# Side-chain replacements in a minibinder against a VOC domain-containing protein

The target was a VOC domain-containing protein from Phyllobacteriaceae, and the sequence used may represent a single domain of it.

Target sequence: MHIQFAELPVFDQDRAKAFYTRHFACKVTADEKMGDSGWRWIELKFPDAVTNLHFVRRADDTPGAEPVLVLVDDDVEATIAALKAGGVEIITEPQEAPWQPGRTVAEFRDSEGNRMVIGSQ

Starting binder, 89 residues: SLSVEELEDEVLMRLGRILGNPRAAKELFQRLVEKEDPTREDIESVYRAVASKYGLGSGEEAWEVFWEAFERDAMEPFRAYKRALAARR

Modelled complex:
């Protein structure tokens, strides 16, 4: 059993698509015009992932206080350094999780204002 | 209230979620919209044809799973869309 896709709230599908393809080397697995509004069904895949990332329309513009998704990465410090160099807002610098010794966690804000967690295995 | 286009988006995205296949969702939607007042039997006929075309499950168990999800998640948005479309005429 696995999750087919996880939903990510977005305001601007093209901006979000560019953000995740640029910063995380995601591949576009679906980009379908659905109706007359111009809204598309977009799915991206992180390298070697089974679960796709799927964009859904964000209904409100209030910044979320809670993390939207938790990503797992082999080298959180290197990834955060690259994101920072690319102009991405870092909410929490890489640090050991107080509740899970040995795990490095960090947080960034994506192009859509979502709070995102990235953690080591 | 949502526009006709926003209601269309809502139905299509819910159908995409139910089917896991946006192209199948688009075709299912188009065929259902062509019917003035589709019955459960009409929806079953369209589902089986579309599911077969896109390599989805089209047997009785697959239909029952789809119908439960459609009735729960998509039926009211679809009816709202049809009402908004009729009002636009």
């Amino acid at each position: 059993m696995h999750i087919q896709f996880a939903e990510l709230p977005v305001f601007d599908q093209d901006r979000a698509k560019a953000f995740y393809t640029r910063h995380f080397a995601c591949k576009v697995t679906a980009d379908e015009k659905m109706g007359d509004s111009g809204w598309r069904w977009i799915e991206l895949k992180f390298p070697d992932a089974v679960t796709n990332l799927h964009f859904v329309r964000r209904a409100d513009d209030t910044p979320g206080a809670e993390p939207v998704l938790v990503l797992v990465d082999d080298d959180v410090e290197a990834t955060i350094a690259a994101l920072k160099a690319g102009g991405v807002e870092i909410i929490t610098e890489p640090q050991e999780a107080p509740w899970q010794p040995g795990r490095t966690v960090a947080e960034f804000r994506d192009s859509e204002g979502n709070r995102m967690v990235i953690g080591s295995q | 209230s949502l526009s006709v286009e926003e209601l269309e988006d809502e139905v299509l995205m819910r159908l995409g979620r139910i089917l896991g296949n946006p192209r199948a969702a688009k075709e299912l939607f188009q065929r259902l919209v062509e019917k003035e007042d589709p019955t459960r039997e009409d929806i079953e006929s369209v589902y089986r044809a579309v599911a077969s075309k896109y390599g989805l499950g089209s047997g009785e168990e697959a239909w029952e799973v789809f119908w439960e999800a459609f009735e729960r998640d998509a039926m009211e948005p679809f009816r709202a869309y049809k009402r908004a479309l009729a009002a636009r005429r």

The target site comprised the strand residues E7, E32, K33, W41, H54, F55 and R57, together with Q4, M34, G35, D36, S37 and W39 in loops. The binder faced it with helix 1, helix 2 and the loop between them.

All structures and outcomes here came from computational prediction, not from laboratory measurement. Each round made one replacement in the template, meaning the best design up to that point, and was compared with that template.

## The surface around target M34 and W41

In round 1, P22L was predicted to weaken binding greatly. Binder P22, in helix 2, had rested against target E32, M34 and W41, whereas the leucine variant could not be placed reliably on the target. Leucine is also nonpolar, but it reaches farther and lacks the ring that restrains proline's backbone, and either difference may have mattered.

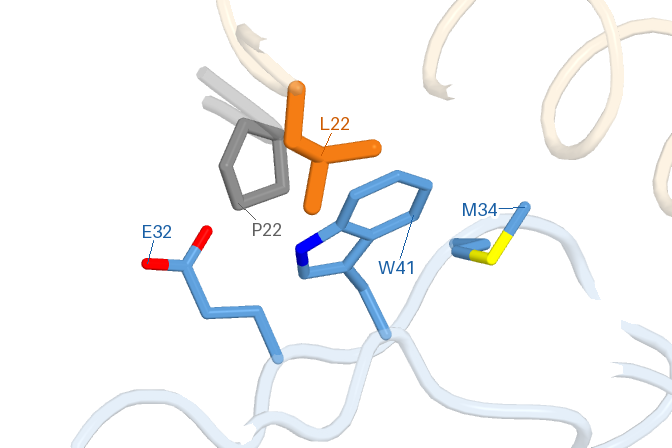
P22L beside target E32, M34 and W41, with the old side chain in gray, the new one in orange and target residues in blue. The close-ups each come from a single predicted structure, whose polar contacts are dashed; a bond that most other predictions lack is treated as absent in the text.

What L12E did to predicted binding in round 2 was reduce it sharply. Binder L12, in helix 1, had lain against target M34, and glutamate left the binding mode uncertain. A carboxylate pressed against methionine would lose water without gaining a charged partner, a plausible cost here.

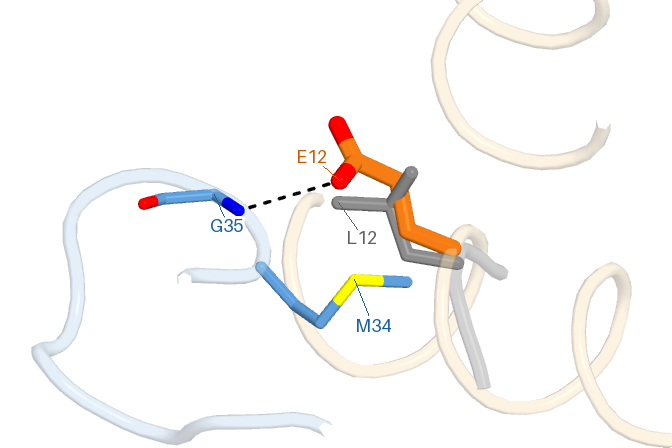
L12E shown with target M34 and G35.

With P22M, in round 3, modelled target engagement fell far below that of the template. No dependable complex emerged to show what became of proline's contacts with target E32, M34 and W41. Even a flexible nonpolar chain was thus a poor substitute, suggesting that hydrophobicity alone was insufficient.

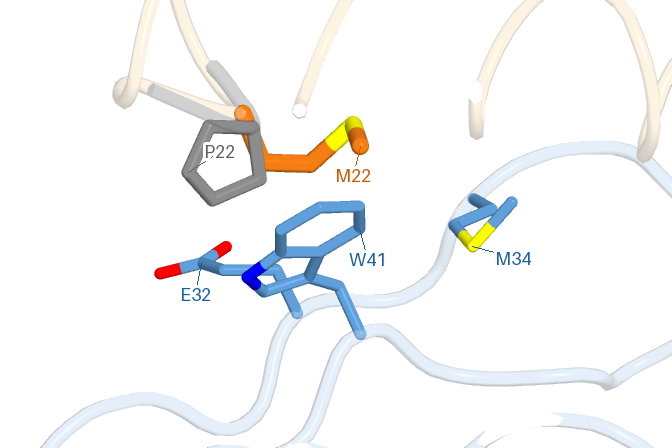
P22M shown with target E32, M34 and W41.

M13G, in round 4, had essentially no effect on predicted binding, and the template was retained. Binder M13, in helix 1, had nestled against target W39 and W41, while glycine only grazed W41. Methionine suits aromatic surfaces, so the contacts did not explain why its removal cost so little.

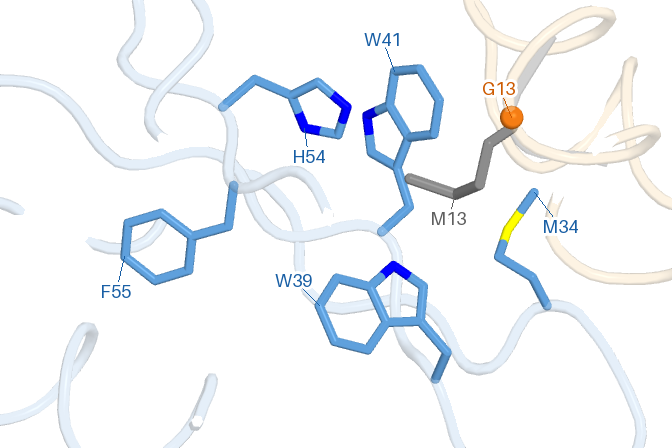
M13G shown with target M34, W39, W41, H54 and F55.

In round 5, the G16I variant lowered predicted binding by a wide margin. Binder G16, in helix 1, had made only glancing contact with target W41, and with isoleucine no reliable arrangement was found. The absence of a side chain may have been what let the helix approach the tryptophan.

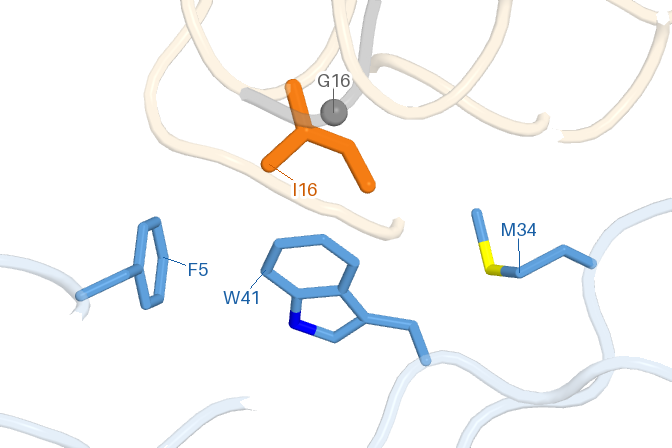
G16I shown with target F5, M34 and W41.

For L12Q, in round 6, computed engagement was reduced, though less severely than for L12E. Glutamine also left the complex poorly defined, where leucine had contacted target M34. The comparison suggested that polarity was unfavorable at this position and that a negative charge added to the penalty.

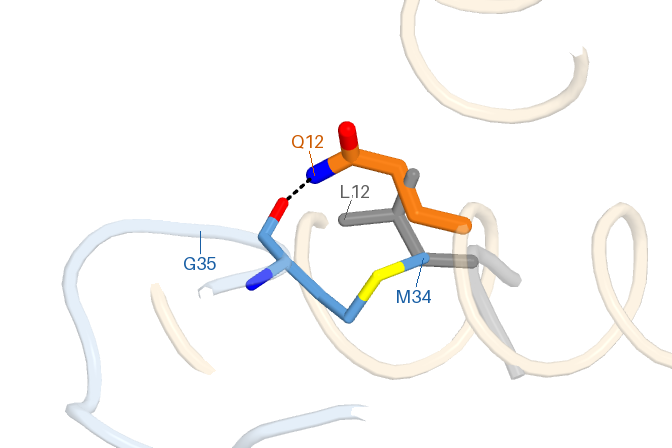
L12Q shown with target M34 and G35.

P22V, in round 7, was predicted to weaken binding substantially. The fit against target E32, M34 and W41 again gave way to an uncertain placement. Because valine is close to proline in size, excess bulk alone seemed an unlikely explanation, and ring shape or backbone restraint became more plausible.

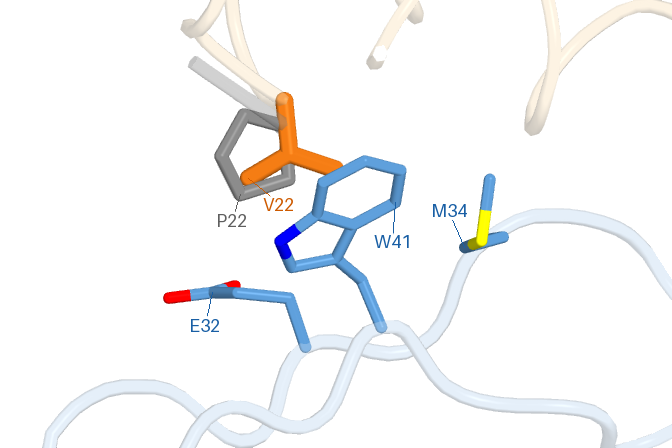
P22V shown with target E32, M34 and W41.

The P22W variant of round 8 cut predicted binding steeply. Tryptophan offered a broad aromatic surface where proline had met target E32, M34 and W41, but it yielded no trustworthy complex. Small, flexible and aromatic replacements had all fared poorly, consistent with a need for proline itself near the start of helix 2.

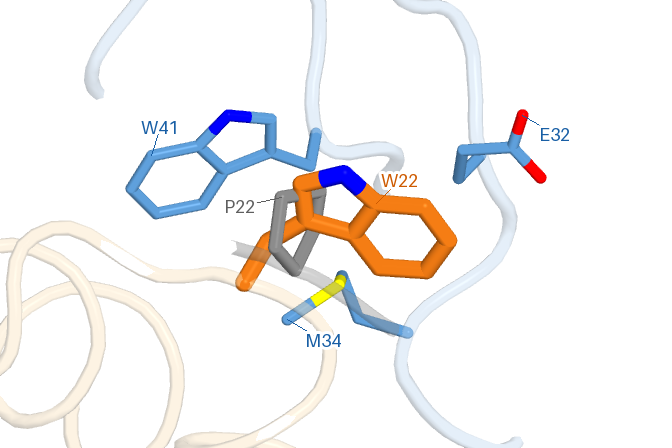
P22W shown with target E32, M34 and W41.

## Charged positions along helix 1

With E8Q, in round 9, modelled engagement improved, and this variant became the template. Binder E8 had touched target G35 and hydrogen-bonded to the backbone of D36, but its negative charge lay close to that of D36. Glutamine kept both contacts, settled against D36 and formed a further hydrogen bond to it. The gain probably reflected relief of charge repulsion by an amide of similar size that can also donate hydrogen bonds.

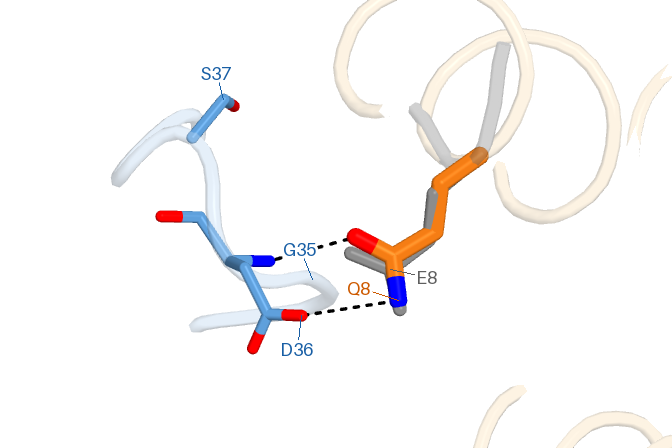
E8Q shown with target G35, D36 and S37.

R17N, in round 10, was predicted to weaken binding relative to the new template. Binder R17 had formed a salt bridge with target E7, whereas asparagine merely brushed target F5, E7, W41 and H54. The shorter, neutral side chain could not supply the ion pair, which likely accounted for the decline.

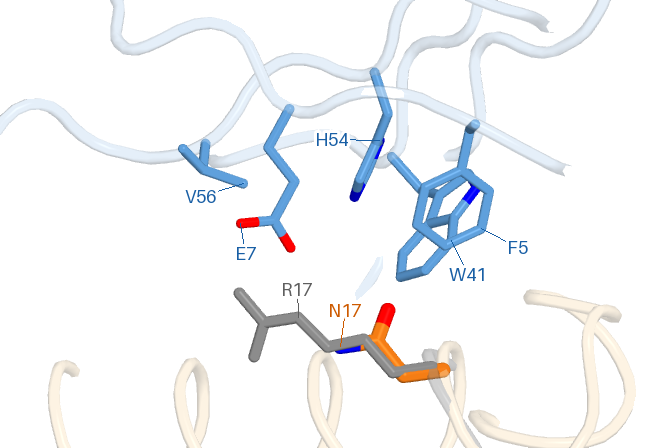
R17N shown with target F5, E7, W41, H54 and V56.

What R17K did to predicted binding in round 11 was essentially nothing, and it was not adopted. Lysine preserved the salt bridge with target E7, and elsewhere binder E5 came to rest against target D36. Together with the asparagine result, this pointed to a need for a long, positively charged side chain, with no clear preference for arginine.

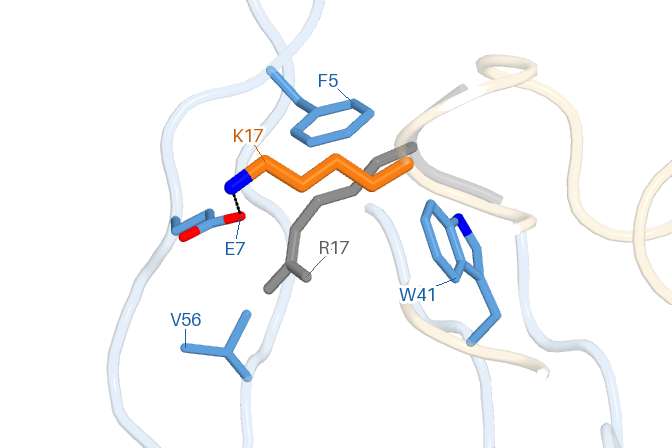
R17K shown with target F5, E7, W41 and V56.

For E5I, in round 12, computed engagement was comparable to that of the template, which stayed in place. Binder E5, early in helix 1, had only skimmed target S37, and isoleucine made fuller contact with it. A small polar loop residue offers little nonpolar surface to bury, which may be why closer contact brought no clear benefit.

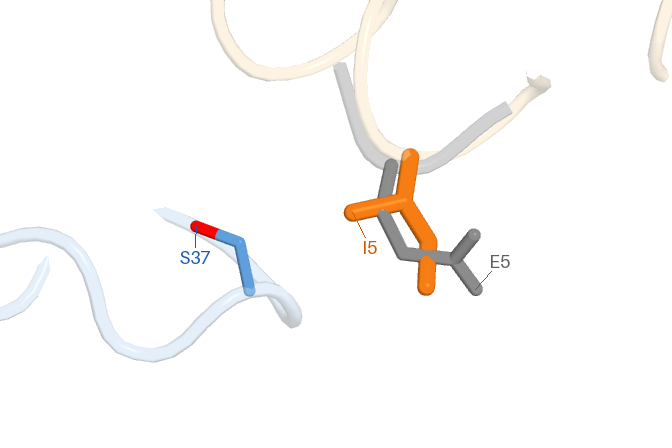
E5I shown with target S37.

## Helix 1 and the connecting loop

G16K, in round 13, was predicted to weaken binding severely. Glycine had sat just within reach of target W41, and the lysine variant had no well-defined position on the target. A long charged chain had now fared as poorly as branched, nonpolar isoleucine, making lack of room the simplest common explanation.

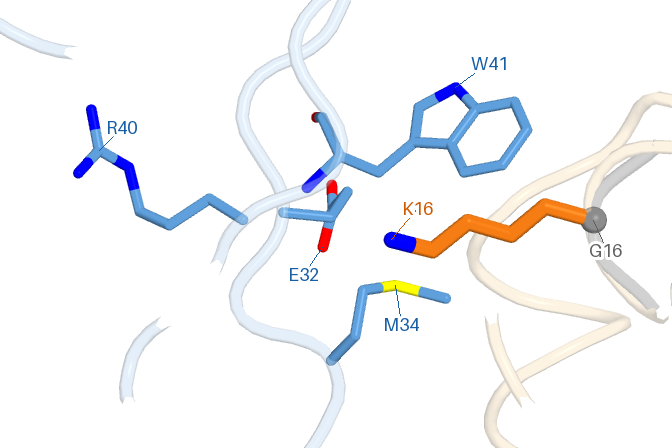
G16K laid onto the earlier design's pose, with target E32, M34, R40 and W41.

The E10I variant of round 14 left predicted binding about where it was and was not carried forward. Neither glutamate nor isoleucine at this helix 1 position made a persistent contact with the target. The change in charge and polarity apparently lay too far from the interface to matter.

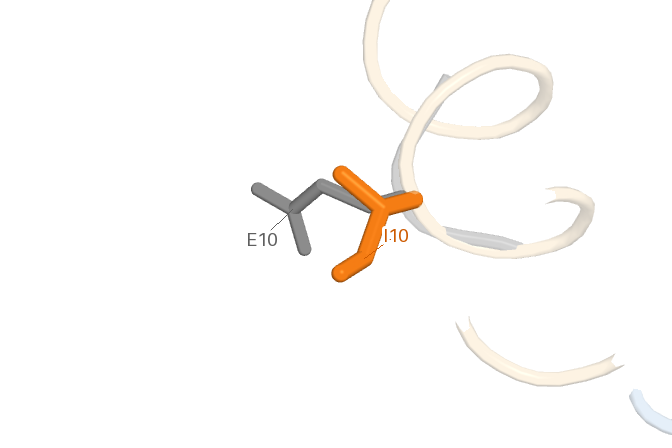
E10I, with no target residue near enough to be drawn.

With G20Y, in round 15, modelled engagement dropped markedly. Binder G20, in the connecting loop, had hydrogen-bonded through its backbone to target Q4, and the tyrosine variant could not be positioned with confidence. Glycine permits backbone angles that are difficult for other residues, so tyrosine may have distorted the turn or simply crowded the target.

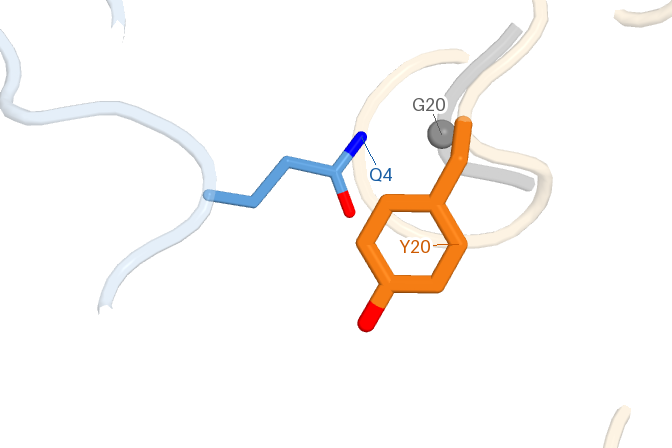
G20Y shown with target Q4.

## Contacts along the target segment from E32 to W39

K26R, in round 16, had no appreciable effect on predicted binding and was not retained. In the template, binder K26 in helix 2 hydrogen-bonded to the backbone of target K33 and lay along M34. Arginine kept these contacts and added a salt bridge with target E32. Lysine had made that same bridge in the starting design, so the two residues appeared able to do much the same job.

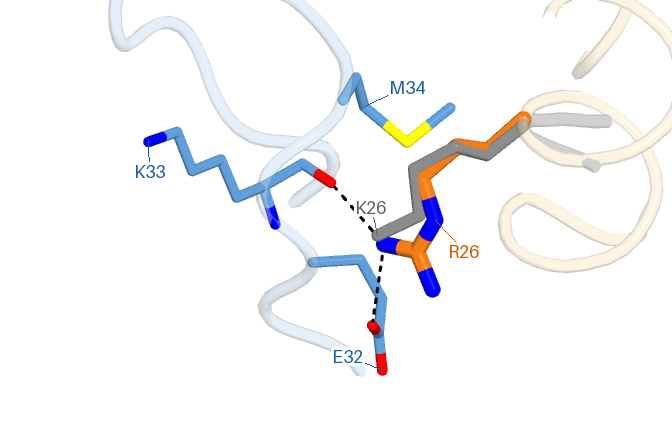
K26R shown with target E32, K33 and M34.

In round 17, the D9E variant raised predicted binding by a wide margin and became the template, with E8Q still in place. Binder D9, in helix 1, had formed a hydrogen bond to target S37 and a salt bridge with target R57. Glutamate kept both and also fitted against target S37 and W39. Its extra methylene probably supplied this packing while leaving the carboxylate within reach of its partners, and glutamate also favors helices more than aspartate does. Binder E5 gained contact with target D36 as well, although that had occurred with R17K without evident benefit.

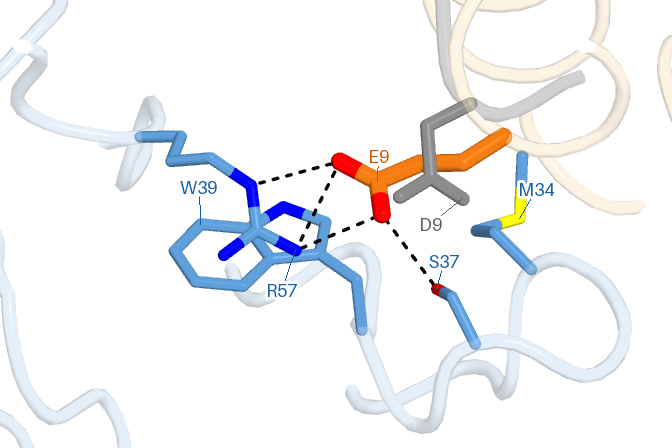
D9E shown with target M34, S37, W39 and R57.

For A25I, in round 18, computed engagement was far lower than for the template. Alanine and isoleucine at this helix 2 position both made only marginal contact with target M34, but the variant lost a contact between binder M13 and M34. The larger, branched side chain may have shifted the helices around that methionine. The lost contact alone was an incomplete explanation, since removing the M13 side chain had been tolerated in an earlier template.

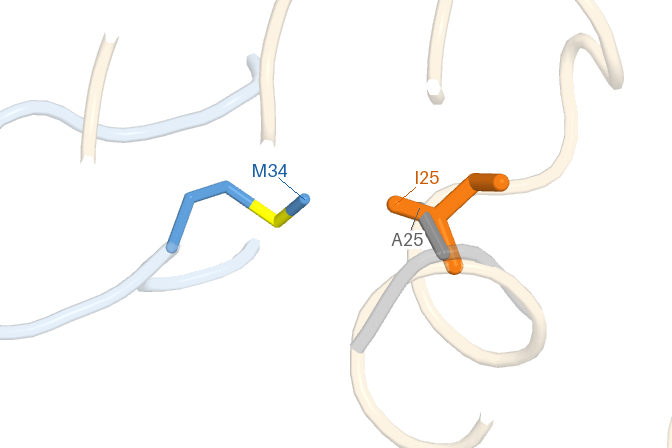
A25I shown with target M34.

## The resulting complex

The best design overall was E8Q + D9E. Its predicted binding was far better than that of the starting design, and its interface was modelled with confidence.

Final binder: SLSVEELQEEVLMRLGRILGNPRAAKELFQRLVEKEDPTREDIESVYRAVASKYGLGSGEEAWEVFWEAFERDAMEPFRAYKRALAARR

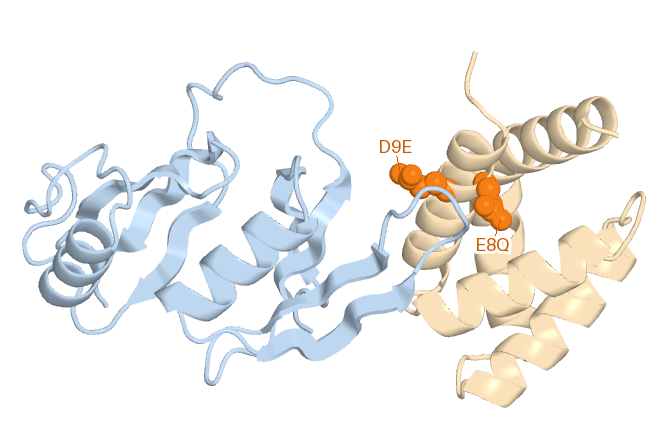
The whole final complex, with the target in pale blue, the binder in pale orange and the side chains that differ from the start as orange spheres.

## What the predictions favored at this site

The predictions favored a close fit around target M34 and W41, with nonpolar leucine at binder position 12 and proline at 22. Glycine at 16, alanine at 25 and the loop glycine at 20, whose backbone bonded to target Q4, were all best kept small. Binder M13 contacted target M34, W39 and W41 in the final complex, although its side chain had appeared dispensable in the starting design.

Around this center, the predictions favored matched charge and reach. Binder position 8 preferred neutral glutamine beside target D36, and position 9 preferred glutamate, long enough to lie against target W39 while pairing with R57. Position 17 called for arginine or lysine opposite target E7, and either residue served at 26, near target E32, K33 and M34. Binder R23 also paired with target E32 but was never varied.

The features to avoid, according to these models, were polar residues at binder position 12, loss of the proline at 22, added bulk at 16, 20 or 25, a negative charge at 8 and a short, neutral side chain at 17. Adding hydrophobic surface at the periphery, at position 5 or 10, brought no predicted advantage.